# Fitting a minibinder to a bacterial dehydratase

The target is a putative pterin-4-alpha-carbinolamine dehydratase from bacteria. The site of interest takes in one face of a helix, a neighbouring strand and the loops around them.

Target sequence: MSRLDEAAVSAALRRTPGWERGGGELRRTYRFRDFREALAFVNRVGGLAEAAGHHPDIDICYNTVTLALTTHDAGGLTTKDFELARAIGD

The 68-residue starting minibinder: SYTRIEIRYRDPAGRRRLIVLEPGPGAEGSPYADMTELEVLERATAIAAELHDTPGVRDARVQVFPRN

Structure prediction before any mutation:
Amino acid sequence: MSRLDEAAVSAALRRTPGWERGGGELRRTYRFRDFREALAFVNRVGGLAEAAGHHPDIDICYNTVTLALTTHDAGGLTTKDFELARAIGD
Amino acid sequence: SYTRIEIRYRDPAGRRRLIVLEPGPGAEGSPYADMTELEVLERATAIAAELHDTPGVRDARVQVFPRN
């Protein structure tokens, strides 16, 4: 999978609401009612990641989940990152 | 496949604790080697939930470090 150029990243980001770009990654922080709701969300993300064959970094702290997506083999963002980000959604 | 899942918490005595889960092939010595990555993630979240509900346990945190 080839790394997207800057124009392609900008276009994809406009189609991927809620996510922020920084340093070759996509990041989004989700806040939930409590820790159990955060864990349930992460289990849903796990299923989506498995189906996509592409996995985010996940950090669960209290009721907050931070996801980070990048494609290491490409050295940056690819369509896989944006596709998974959109699949996770709200 | 996942590379490593870390669960951190403070036990009732205030000590910092770390549980490591490493699934799949190449996870030598891991009790989770025979589990799928999704199964290990679900196990990790179940452990974290149990810790969170344990009296005196505080600051449960889960970090997943993927292998892409």

Every structure here is computed, as is every verdict on whether an edit helps, harms or preserves binding; nothing is measured. Each design is made from the baseline, the best design so far, and compared with it. Edits come in groups, so explanations are inferences. Residues belong to the binder unless marked as the target's.

## 1. Positions 48, 53 and 68

What do A48→L, D53→Q and N68→T do to binding? Predicted binding becomes much weaker.

On the binder's helix, A48 nestles against target F35 and L39. The larger leucine keeps target F35 but trades target L39 for target I60, which suggests a shifted fit. Q53 gives up the salt bridge to target R36, and T68 loses the hydrogen bond to the backbone of target H55.

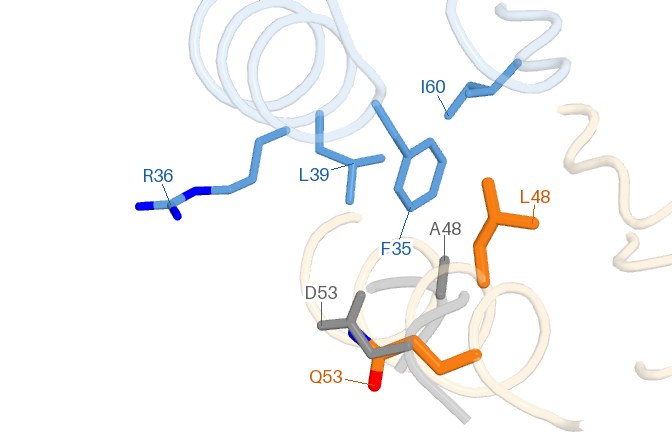
A48→L and D53→Q, with old side chains in gray, new ones in orange, and target F35, R36, L39 and I60 in blue. Here and below, any dashes link polar atoms that lie close in one sampled model; the text follows the consensus of the predictions, so the two can differ.

## 2. Positions 48, 59 and 61

Weaker or stronger: the binder with A48→L, D59→A and R61→K? Much weaker, by prediction.

K61 preserves the salt bridge to target D59, and A59 still hydrogen-bonds to target Y62, now through its backbone. L48 again leaves target L39 for target I60, making its extra bulk the likeliest trouble.

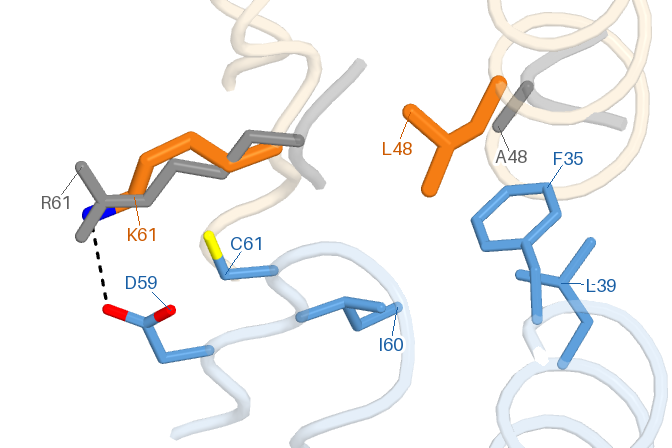
A48→L and R61→K beside target F35, L39, D59 and I60.

## 3. Positions 41, 52 and 64

Is the combination of L41→F, H52→R and V64→I affinity-enhancing, affinity-reducing or neutral? It is predicted to reduce affinity sharply.

F41 adds target N43 to its contact with target V42, R52 reaches target Y62 as well as F35, and I64 stays paired with target I58. However, L38 comes away from target G46 and G47, and T45 loses its hydrogen bond to target N43. The new ring may be nudging the helices apart.

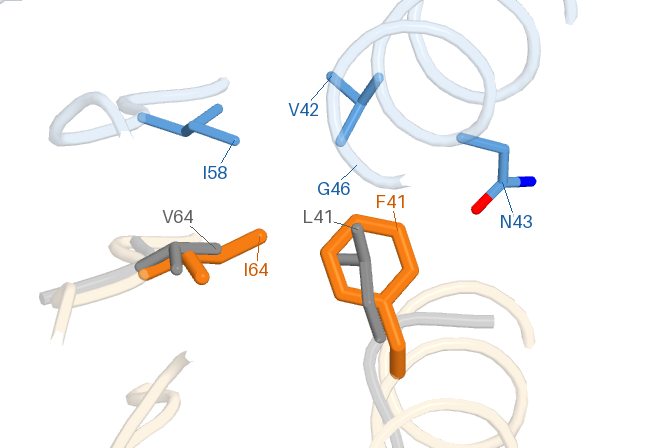
V64→I and L41→F with target V42, N43, G46 and I58.

## 4. Positions 53, 63 and 68

Would D53→E, Q63→Y and N68→D make a stronger or weaker binder? A weaker one, as modelled.

E53 retains the salt bridge to target R36, and Y63 leans on target D59. D68, though, loses asparagine's hydrogen bond to target H55 and puts a negative charge near target D73, a plausible source of repulsion.

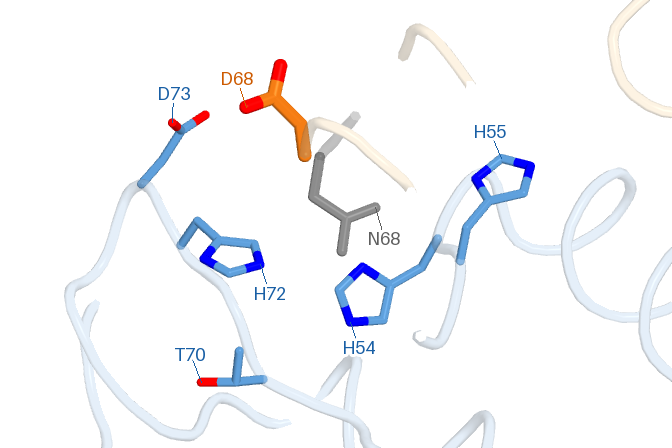
N68→D among target H54, H55, T70, H72 and D73.

## 5. Positions 2, 41 and 53

How do Y2→N, L41→Q and D53→Q affect the favourability of binding? The computed favourability goes down.

Position 2 has no lasting hold on the target either way. Q41 still touches target V42 and adds a hydrogen bond to its backbone, but an amide may suit this greasy spot less well than leucine. Q53 also drops the salt bridge to target R36.

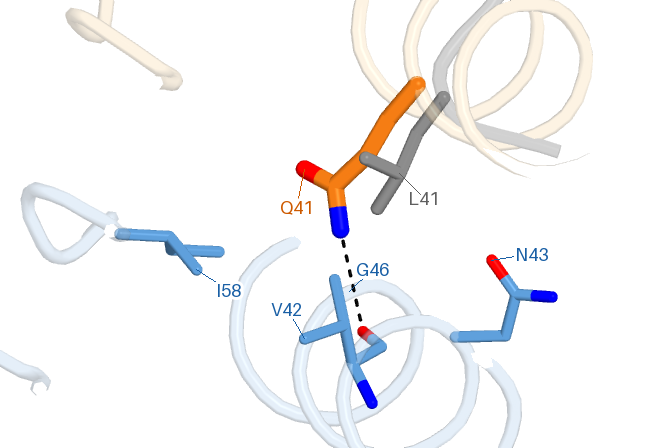
L41→Q near target V42, N43, G46 and I58.

## 6. Positions 41, 61 and 63

Does the variant with L41→I, R61→N and Q63→K bind more tightly or more loosely than the baseline? More loosely, the prediction says.

Isoleucine branches closer to the backbone than leucine and only grazes target V42, so shape may matter as much as greasiness. N61 forfeits the salt bridge to target D59, and K63 rests against that aspartate without replacing the bridge.

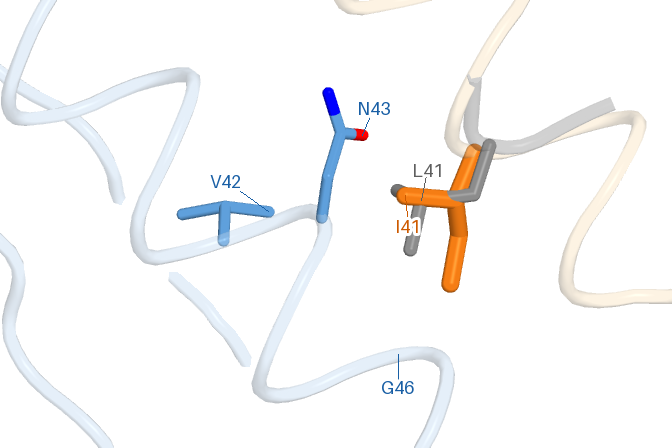
L41→I facing target V42, N43 and G46.

## 7. Positions 41, 61 and 62

What follows for binding from L41→A, R61→N and V62→L? It is expected to become far weaker.

The binder cannot be placed reliably, so there are no new contacts to read. In the baseline, L41 meets target V42, R61 pairs with target D59, and V62 holds target I60 by both backbone and side chain. Disturbing helix and strand together may be too much.

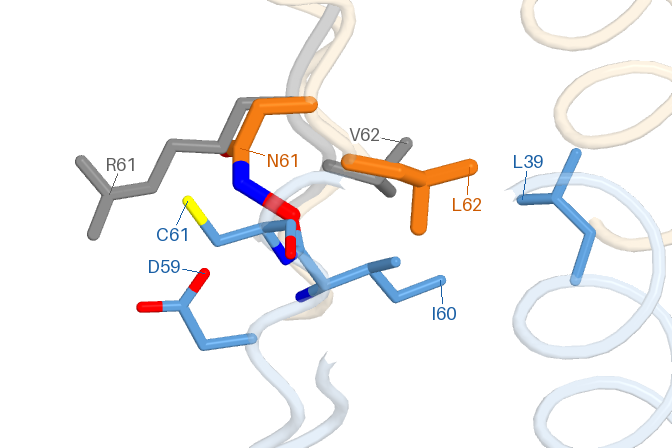
V62→L and R61→N with target L39, D59, I60 and C61.

## 8. Positions 38, 52 and 60

Weaker or stronger with L38→P, H52→Q and A60→G? Far weaker in the model.

L38 lies over target G46 and G47, where the lack of side chains lets a leucine come close. Proline leaves that patch for target E50. Q52 stays on target F35, but G60 has lost the methyl group that touched this ring. Both losses thin the nonpolar contact.

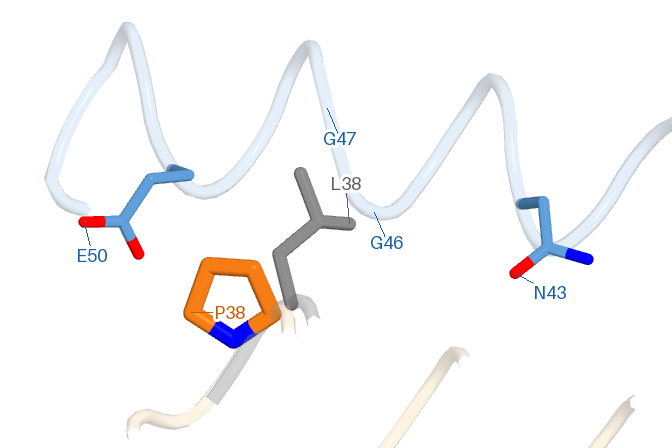
L38→P opposite target N43, G46, G47 and E50.

## 9. Positions 2, 38 and 61

Do Y2→M, L38→K and R61→E enhance affinity, reduce it or leave it alone? They greatly reduce predicted affinity.

M2, like the tyrosine, makes no settled contact. K38 abandons the target's glycine pair and merely brushes target E50, again pointing to the value of covering that patch. E61 replaces a salt bridge with a like charge beside target D59, though its share of the cost is unclear.

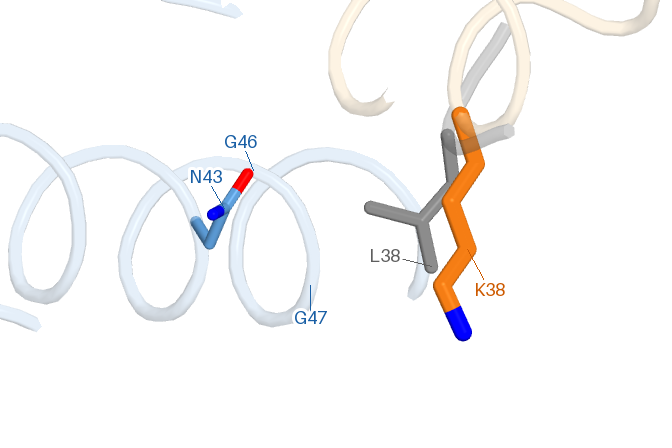
L38→K alongside target N43, G46 and G47.

## 10. Positions 45, 61 and 62

With T45→Y, R61→H and V62→L, is the result a stronger or weaker binder? The prediction is a much weaker one.

No trustworthy arrangement of the complex emerges. The baseline's compact T45 fits against target L39 and N43 and hydrogen-bonds to the latter, so tyrosine may lack room. Both designs carrying L62 fail to settle, which also casts suspicion on that edit.

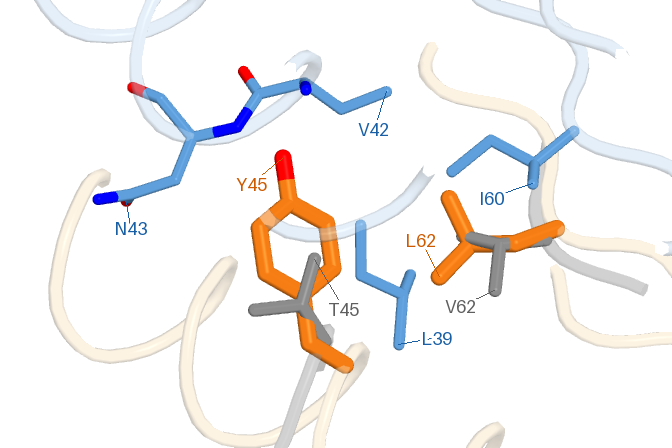
T45→Y and V62→L with target L39, V42, N43 and I60.

## 11. Positions 60 and 68

What happens to the favourability of binding with A60→I and N68→R? It is computed to go up.

I60 keeps alanine's contact with target F35, probably offering the ring more nonpolar surface. R68 exchanges the hydrogen bond to target H55 for a contact with target H72. Either could be responsible, and both carry forward as this design replaces the start as the baseline.

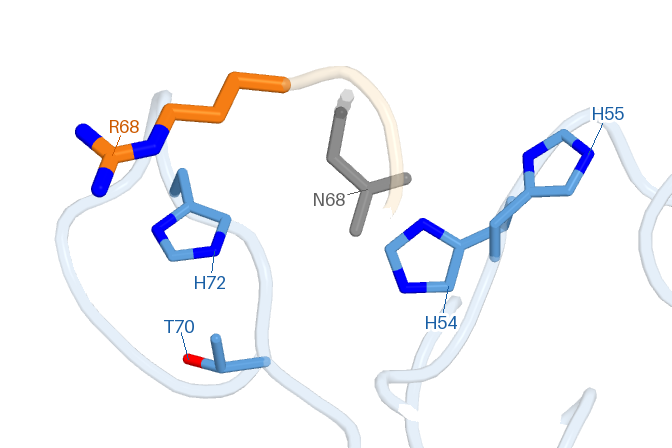
N68→R beside target H54, H55, T70 and H72.

## 12. Positions 37, 66 and 68

Do E37→Y, P66→A and R68→N give a tighter or looser grip than the new baseline has? A tighter one, as predicted.

E37 offers a hydrogen bond to target H55, whereas Y37 lies against target A49 and H55 and hydrogen-bonds to the backbone of target P56. Alanine has the backbone NH that proline lacks, and the A66 backbone now bonds to target D57.

N68, the starting residue restored, touches target H54 and hydrogen-bonds to the backbones of target H55, T70, H72 and D73. Removing proline may let the tail settle into this richer network. All three edits join the baseline.

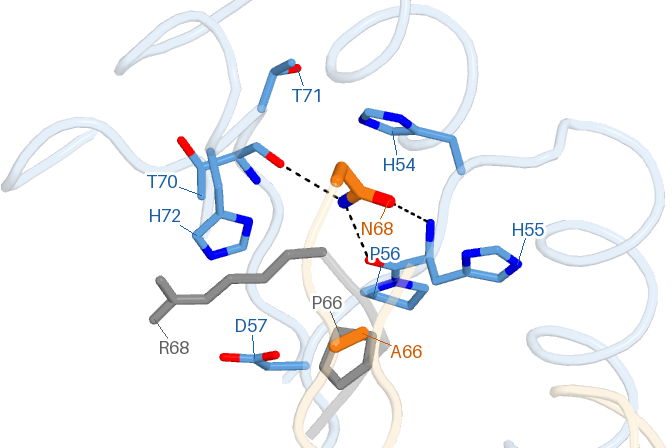
R68→N and P66→A with target H54, H55, P56, D57, T70 and H72.

## 13. Positions 42, 53 and 67

What consequence do E42→K, D53→W and R67→S have for binding? Hardly any is predicted, and the baseline stays.

Position 42 only skims target N43 with either charge. W53 loses the salt bridge to target R36, while S67 stays against target H72 without arginine's hydrogen bond. Neither polar interaction seems essential here.

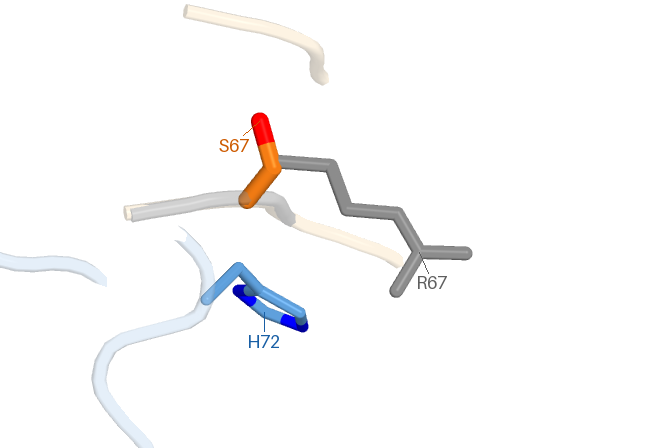
R67→S next to target H72.

## 14. Positions 41, 48 and 67

Weaker or stronger: the binder carrying L41→F, A48→L and R67→P? Much weaker, by computation.

F41 gains target G46, but L38 loses target G47, and Y37 shifts from target A49 and P56 toward target G46 and E50. P67 all but lets go of target H72. L48 keeps target F35 and L39 this time, so any cost there may come from crowding.

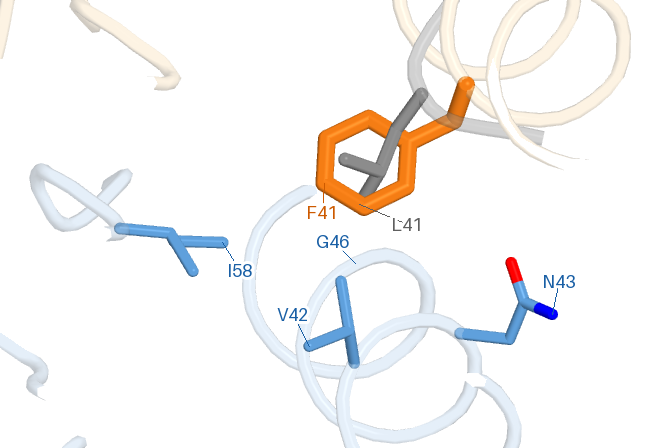
L41→F amid target V42, N43, G46 and I58.

## 15. Positions 41, 67 and 68

Should the variant with L41→F, R67→K and N68→Y be classed as affinity-enhancing, affinity-reducing or neutral? Affinity-reducing, in the model.

Y68 rests on target H72 without any of asparagine's hydrogen bonds, and K67 drifts out of contact. F41 touches more of the target's helix, yet the same losses at Y37 and L38 recur, suggesting that the ring displaces its neighbours.

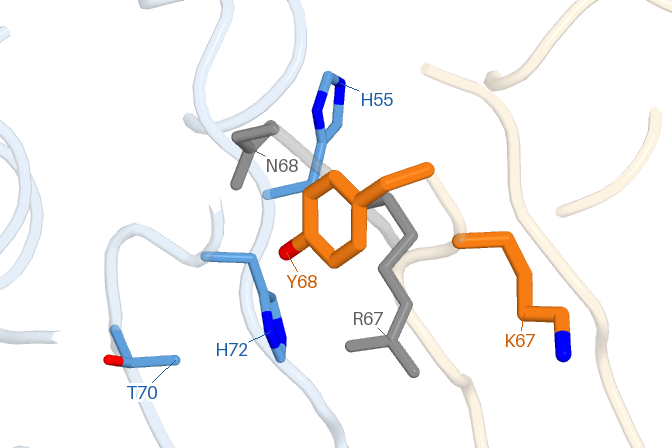
N68→Y and R67→K near target H55, T70 and H72, with the old binder laid onto the new pose.

## 16. Positions 53, 61 and 64

Would you call the binder stronger or weaker after D53→E, R61→D and V64→I? Neither: predicted binding is comparable, and the edits are not kept.

E53 maintains the salt bridge to target R36, and I64 maintains the pairing with target I58. D61 sets a like charge beside target D59 with no net penalty, which argues against blaming position 61 alone for earlier declines. Y37 and L38 also shift as they do in designs 14 and 15, so that shift need not be costly by itself.

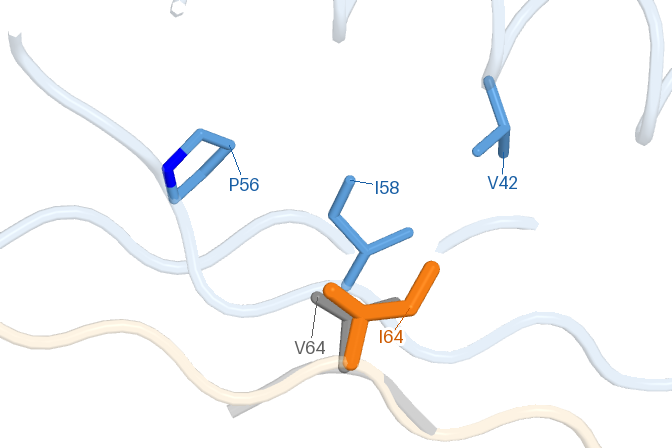
V64→I with target V42, P56 and I58.

## 17. Positions 37, 41 and 60

How does the favourability of binding respond to Y37→W, L41→I and I60→Y? It is predicted to fall.

W37 keeps target H55 but loses target A49 and the hydrogen bond to target P56. I41 scarcely reaches target V42 and I58, echoing design 6. Y60 touches target Y62 as well as F35, apparently too little to compensate.

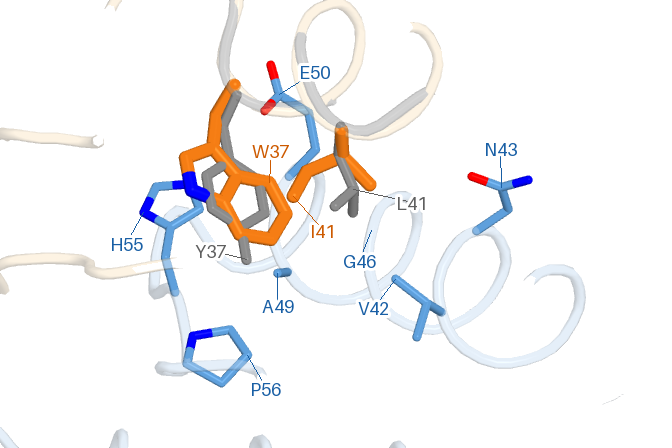
Y37→W and L41→I among target V42, A49, E50, H55 and P56.

## 18. Positions 42, 43 and 63

Does the binder hold on more tightly or more loosely with E42→Q, R43→E and Q63→R? It is expected to bind about as well, so the baseline stands.

Position 42 remains at the fringe, and position 43 has no stable partner. R63 forms a new salt bridge with target D59, but water competes well for charged groups, which may explain the lack of benefit.

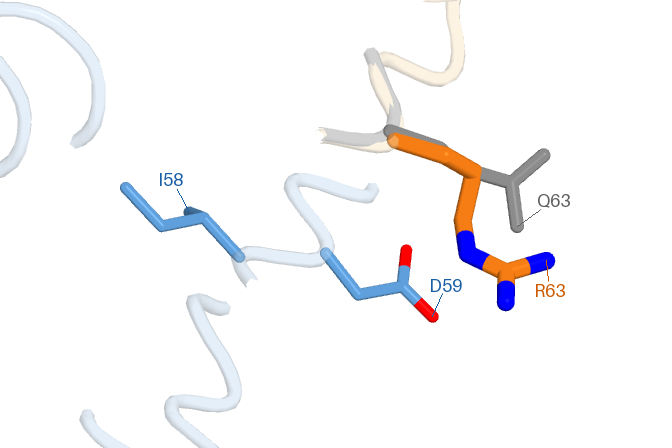
Q63→R beside target I58 and D59.

## What this target wants

The best overall is design 12, which differs from the start by E37→Y, A60→I and P66→A. It is predicted to bind far better than the start, and its interface is modelled with confidence.

Its sequence: SYTRIEIRYRDPAGRRRLIVLEPGPGAEGSPYADMTYLEVLERATAIAAELHDTPGVRDIRVQVFARN

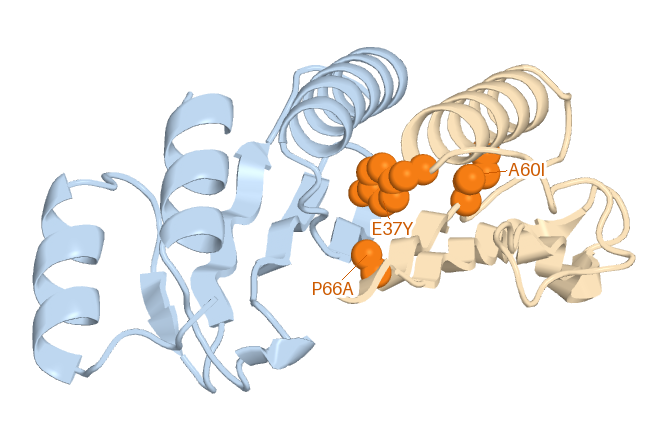
The whole final complex, with the target in pale blue, the binder in pale orange and the side chains that differ from the start as orange spheres.

The predictions favor a binder helix that fits closely against the target's helix. That means tyrosine at 37 to reach target A49, H55 and P56, leucine at 38 over target G46 and G47, and leucine at 41 against target V42 and I58. Every design that replaces L41 fares worse, though always with other edits present. Small side chains, T45 and A48, appear to suit the surface around target L39, while H52 and a nonpolar I60 help cover target F35.

Along the strand, they favor backbone pairing with target I60 and I58, using valine at 62 and valine or isoleucine at 64. Alanine at 66 and asparagine at 68 extend the hydrogen bonding to target D57 and the region around target H55 and H72.

The salt bridges to target R36 and D59 look negotiable. On these predictions, the things to avoid are extra bulk at 41, 45, 48 or 62, proline or lysine at 38, and an acidic or aromatic residue at 68.